# Fitting a nanobody to stage III sporulation protein AB

The nanobody covers a mostly helical surface on stage III sporulation protein AB from Gemmiger, where aromatic rings and small alanines lie among charged side chains. The target sequence may be just one domain of the protein. Every structure and effect described here is a prediction, and none rests on a binding measurement.

Target: MSGGVLRLAGALLALSAGYGWGTARVEQARRHTQALDEMGRVLDFIRAAILYREMDSAEILHQLRAQMPLAWLCESGDALCTVHPPTVLPPCQYAVFAECFAGLGRCGTRETVRRLDYCLARCAEFRACAGREEEKAKKLYRQAGLCLGALAVLFLL

Starting nanobody: QVQLQESGGGLVQAGGSLRLSCAASGSLFKDYDMGWYRQAPGKEREFVAAIVWPPLSIYADSVKGRFTISRDNAKNTVYLQMNSLKPEDTAVYYCAVEGKPGEKKSYWGQGTQVTVSS

Residues are numbered sequentially along each chain, without an antibody numbering scheme. Mutations always belong to the binder. Each design is made from the running best, initially the starting nanobody, and is compared with it. Mutations carry forward only when their design takes over that role.

## CDR2 and the tip of CDR3

Design 1. Binder Y59, in CDR2, forms a backbone hydrogen bond to target R53. What does Y59D do?

Result: Predicted binding is about the same, and the running best stays. D59 keeps the bond, which probably needs no particular side chain. Packing on target R41 passes from binder P54 to L56.

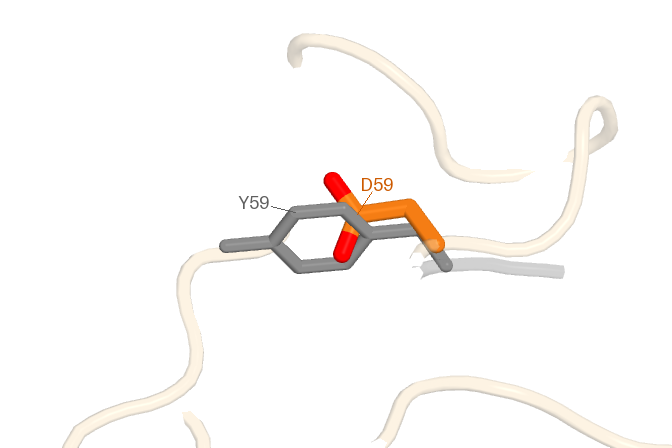
Y59D, with no target residue near enough to draw; close-ups show old side chains in gray, new ones in orange and target residues in blue. Only one of the repeated predictions is pictured each time, with dashes for its possible hydrogen bonds; the text follows the consensus of the predictions, so the two can differ.

Design 2. Binder I58, also in CDR2, rests against target F45, A48, A49 and R53. How does I58Q fare?

Result: It is a poorer predicted binder, with no reliable placement on the target. A polar amide probably suits this largely nonpolar patch less well than isoleucine.

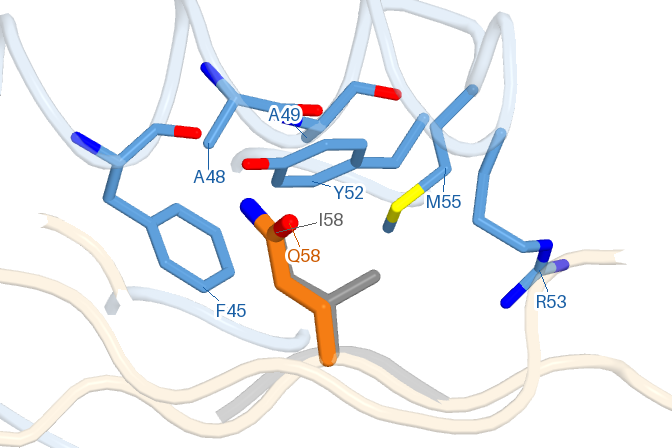
I58Q, overlaid on the earlier pose, with target F45, A48, A49 and R53.

Design 3. In CDR2, V52 packs against target D44 and W53 grazes target R41, while P101 in CDR3 lies on target D117 and L120. What follows from V52A/W53F/P101D?

Result: The combination is expected to hurt, and the model cannot settle on a pose. Smaller CDR2 side chains may weaken packing, and D101 could repel target D117, but these effects cannot be separated.

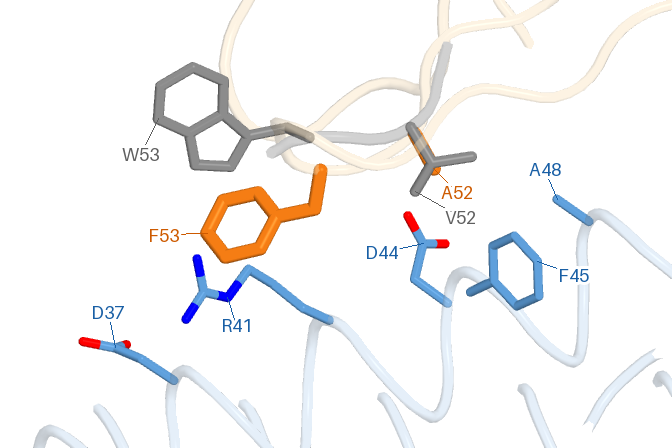
V52A and W53F beside target R41, D44 and F45.

Design 4. Binder L56 contacts target F45, Q67 and M68, while V52 meets target D44 and I58 covers the patch around F45. What about V52S/L56Y/I58W?

Result: By the model, this design is less likely to bind, and its position is uncertain. Two bulky rings and a small polar residue may together spoil the fit of CDR2.

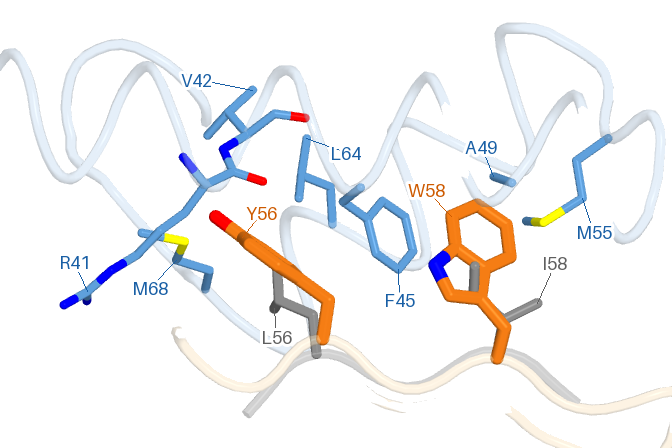
L56Y and I58W, overlaid on the earlier pose, with target F45, A49 and M68.

Design 5. Binder P55 brushes target Q67, S57 hydrogen bonds to it through backbone and side chain, and I58 sits on the F45 patch. How does P55V/S57D/I58L compare?

Result: It is a poorer predicted binder and lacks a dependable pose. Losing a proline, adding a charge or moving a side-chain branch could each unsettle the loop.

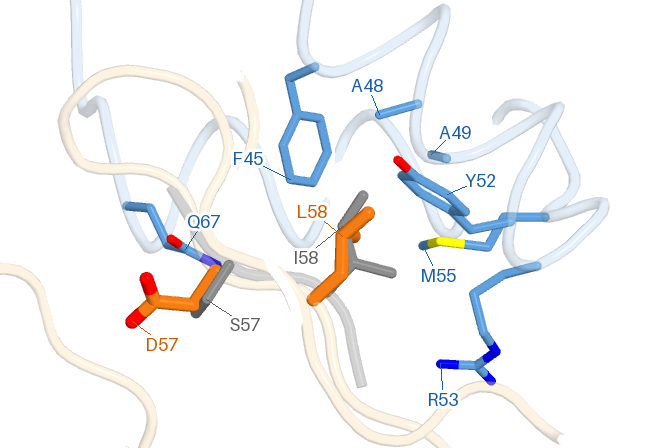
S57D and I58L near target F45, R53 and Q67.

Design 6. Binder P101 packs against target D117 and L120. What is the effect of P101S alone?

Result: The prediction hardly changes, so the running best stands. S101 makes no lasting target contact, and binder L56 again replaces P54 against target R41. The proline's packing seems to contribute little in this setting.

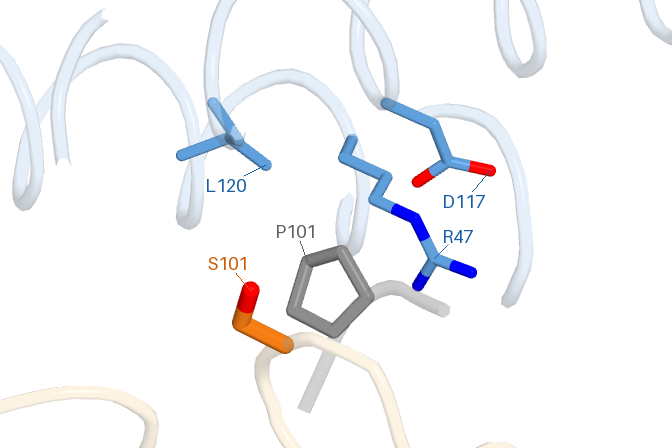
P101S with target R47, D117 and L120.

Design 7. Binder A50, in CDR2, lies against target Y52. What happens with A50S?

Result: This mutation is expected to hurt, and no convincing complex emerges. The added hydroxyl may be costly to bury where a methyl group meets the tyrosine.

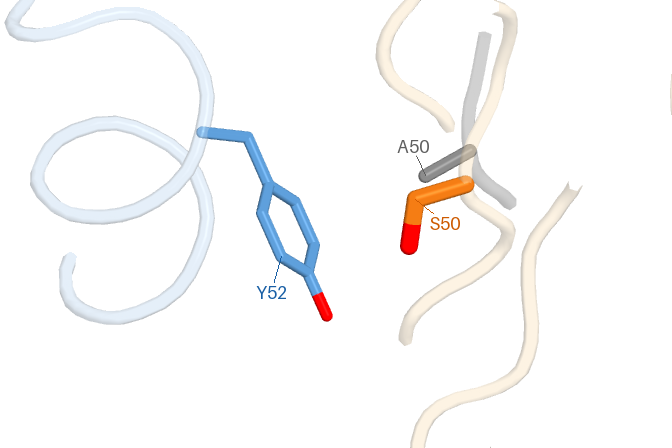
A50S beside target Y52.

Design 8. Binder P54, in CDR2, leans on target R41. How does P54K fare?

Result: The design is less likely to bind, by the model, which cannot place it with confidence. Lysine brings positive charge near an arginine and removes a ring that may shape the turn.

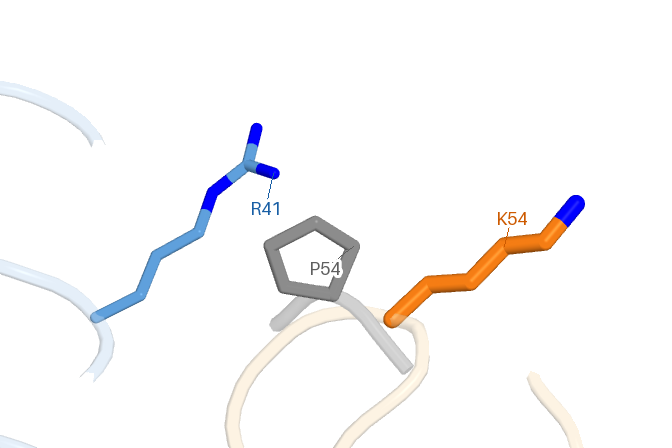
P54K beside target R41.

Design 9. Binder I58 touches target F45, A48, A49 and R53. What does I58P do?

Result: A poorer predicted binder emerges, without a trustworthy pose. Proline is nonpolar, but it has less reach and may distort the backbone.

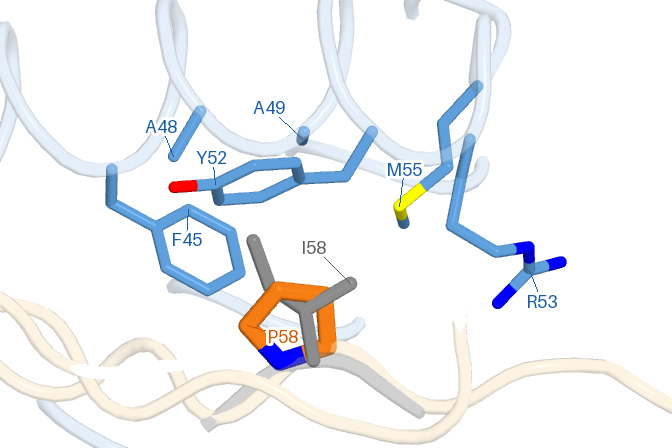
I58P, overlaid on the earlier pose, with target F45, A48, A49 and R53.

Design 10. With binder I58 on that same patch, what follows from I58W alone?

Result: Tryptophan is expected to hurt, and the binding position is again unresolved. Since glutamine and proline also fall short, the patch seems to select for shape as well as nonpolar character.

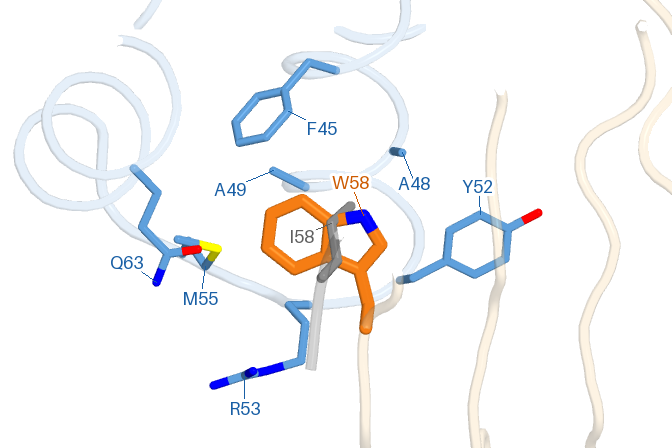
I58W among target F45, A48, A49 and R53.

Design 11. Binder V52 packs against target D44. How does V52S do by itself?

Result: By the model it is less likely to bind, and no firm pose is found. Serine could in principle hydrogen bond to aspartate, but valine's nonpolar bulk appears more useful here.

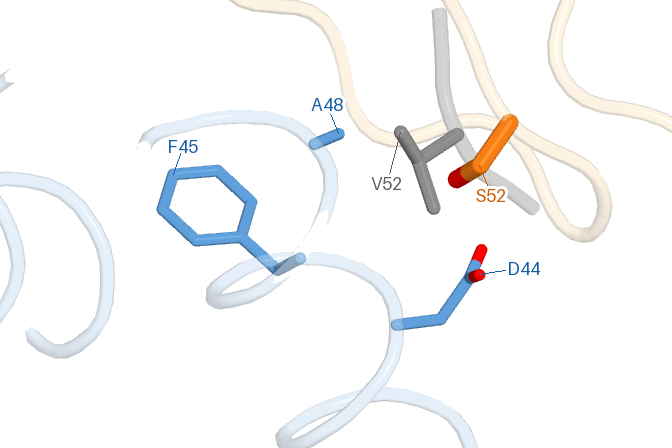
V52S near target D44, F45 and A48.

## CDR3 and its neighboring loops

Design 12. Binder S57 hydrogen bonds to target Q67. In CDR3, E98 only skims target Y52, and K104 has no consistent contact. What comes of S57T/E98K/K104I?

Result: This is a far better predicted binder and becomes the running best. T57 retains only the backbone bond to target Q67. K98 packs against target L51 and Y52 and makes a backbone hydrogen bond to Y52, while I104 lightly touches target R110.

Binder D33 and framework Y37 also gain hydrogen bonds with target Y52, and G99 gains one with target R47, although P54 leaves target R41. Lysine's long hydrocarbon stem may help seat CDR3, but no mutation is isolated, so the three share the credit.

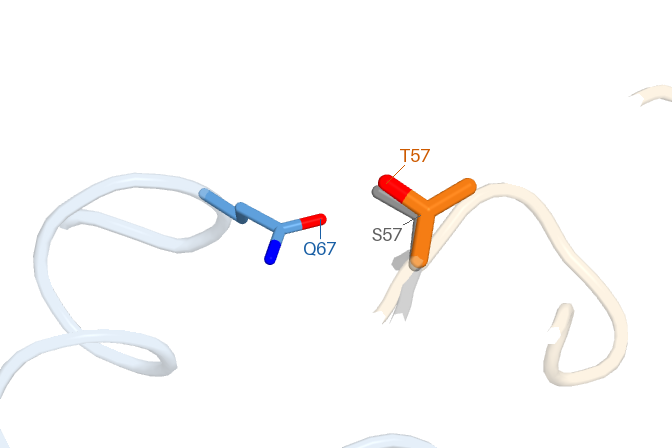
S57T beside target Q67.

Design 13. Binder Y59 and G99 make backbone hydrogen bonds to target R53 and R47, respectively, and I104 grazes target R110. What does Y59N/G99Y/I104L do?

Result: It is much less likely to bind, by the model. Those contacts survive, Y99 adds packing on target L51, and binder D33 forms a salt bridge with target R47. However, binder K100, P101 and G102 lose contacts with target R47, L120 and D117, respectively. Replacing glycine may reshape CDR3, though the contacts alone do not establish the cause.

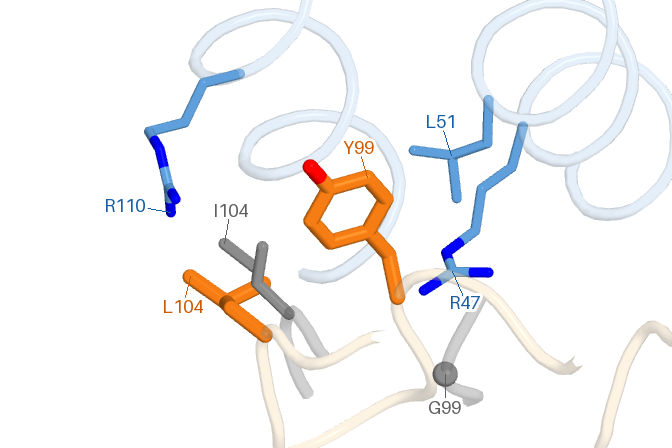
G99Y and I104L with target R47, L51 and R110.

Design 14. Binder I58 covers the F45 patch, K98 lies on target L51 and Y52, and K100 has a backbone hydrogen bond to target R47. How does I58Y/K98I/K100Y compare?

Result: These mutations are expected to hurt badly, leaving no credible pose. A large ring at 58 recalls the tryptophan designs, but either CDR3 mutation could also contribute.

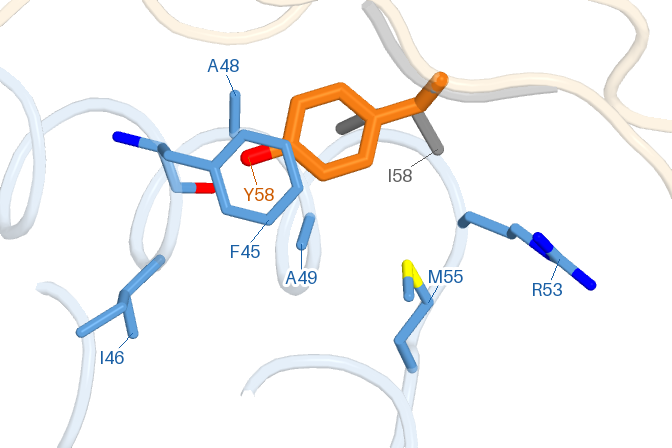
I58Y, overlaid on the earlier pose, with target F45, A48, A49 and R53.

Design 15. In the running best, binder P101 packs against target R47 and L120. What is the effect of P101A?

Result: The design is a poorer predicted binder. A101 just reaches target D117, and binder K98 loses its packing on target L51. Serine is tolerated in the starting nanobody, so proline's support may matter more once CDR3 lies closer to the target.

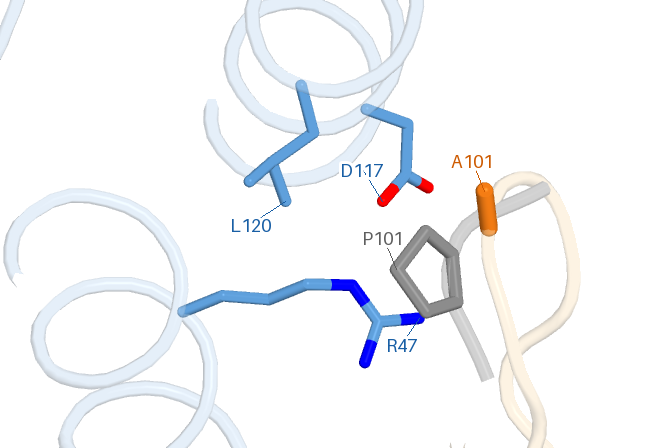
P101A with target R47, D117 and L120.

Design 16. Binder G35, in CDR1, brushes target Y52, L56 contacts target F45, Q67 and M68, and T57 bonds to Q67 through its backbone. What about G35S/L56M/T57I?

Result: Binding is far less likely, by the model, and the nanobody has no assured placement. Serine may crowd target Y52, or the CDR2 mutations may disturb the fit near Q67.

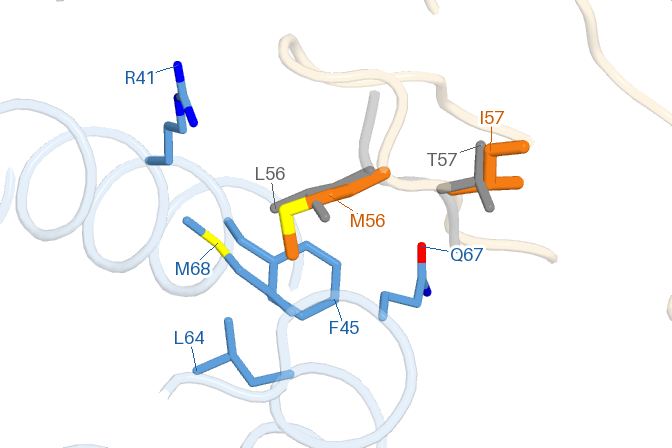
L56M and T57I near target F45, Q67 and M68.

Design 17. Binder P101 rests on target R47 and L120. How does P101G fare?

Result: Glycine is expected to hurt considerably. G101 gains a backbone hydrogen bond to target D117, but binder K98 and K100 lose theirs to target Y52 and R47. As with alanine, the effect spreads along CDR3, suggesting that proline's rigidity holds this version of the loop in place.

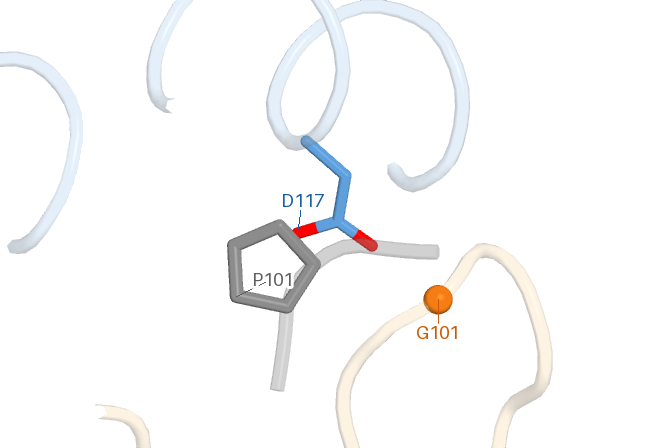
P101G near target D117, with the earlier binder overlaid on the new pose.

Design 18. Binder D33, in CDR1, packs against target Y52, makes a backbone hydrogen bond to it, and sits near the like-charged target D44. What does D33P do?

Result: It is expected to help, and this design becomes the running best. P33 keeps both Y52 contacts and adds packing on target A48. Removing the charge repulsion and adding a nonpolar ring probably outweigh two losses: binder K100's bond to target R47 and P101's packing on target L120.

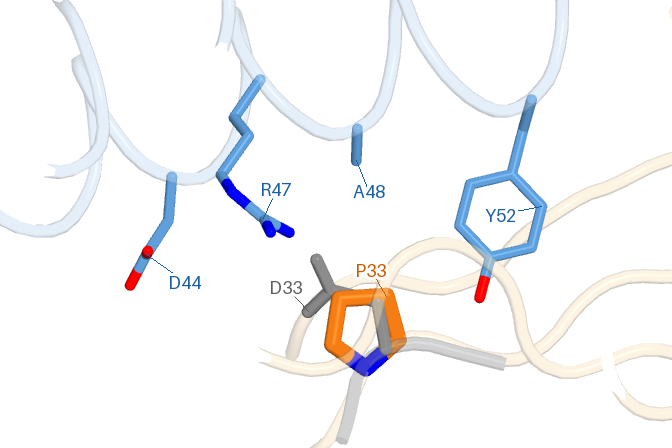
D33P among target D44, R47, A48 and Y52.

## The interface as a whole

The best design overall carries D33P/S57T/E98K/K104I. It is a far better predicted binder than the starting nanobody, although confidence in its interface is only moderate.

Final nanobody: QVQLQESGGGLVQAGGSLRLSCAASGSLFKDYPMGWYRQAPGKEREFVAAIVWPPLTIYADSVKGRFTISRDNAKNTVYLQMNSLKPEDTAVYYCAVKGKPGEIKSYWGQGTQVTVSS

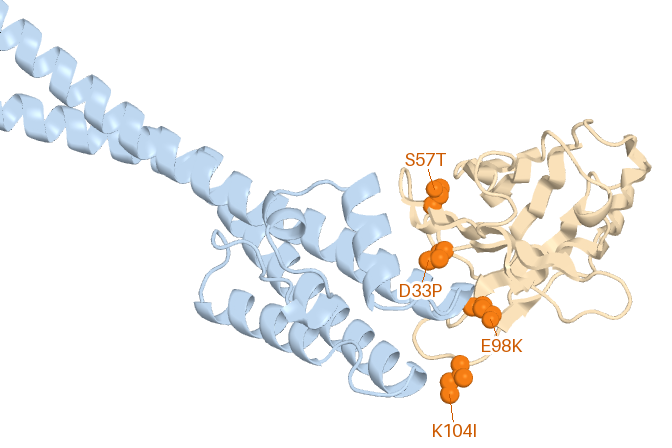
The final complex, with the target in pale blue, the binder in pale orange and the mutated side chains as orange spheres.

The predictions favor a close enclosure of target Y52 by binder P33, Y37, F47, A50 and K98. Position 50 suits a small nonpolar side chain, and position 33 does better with proline than with an acid near target D44. Lysine at 98 reaches target L51 and Y52, though it is supported only as part of a set with T57 and I104, the latter packing on target R110.

Around target F45, the model favors branched nonpolar side chains: V52, L56 and especially I58, where no tested replacement holds up. Backbone hydrogen bonds from binder 57, 59 and 99 to target Q67, R53 and R47 extend the interface, along with a salt bridge from framework D61 to target R53. Position 59 tolerates aspartate in the starting nanobody.

The predictions argue against serine at binder 50 or 52, lysine at 54, and polar, bulky or backbone-constraining replacements at 58. Once CDR3 is seated on the target, they also favor keeping proline at 101 over the more flexible alanine or glycine.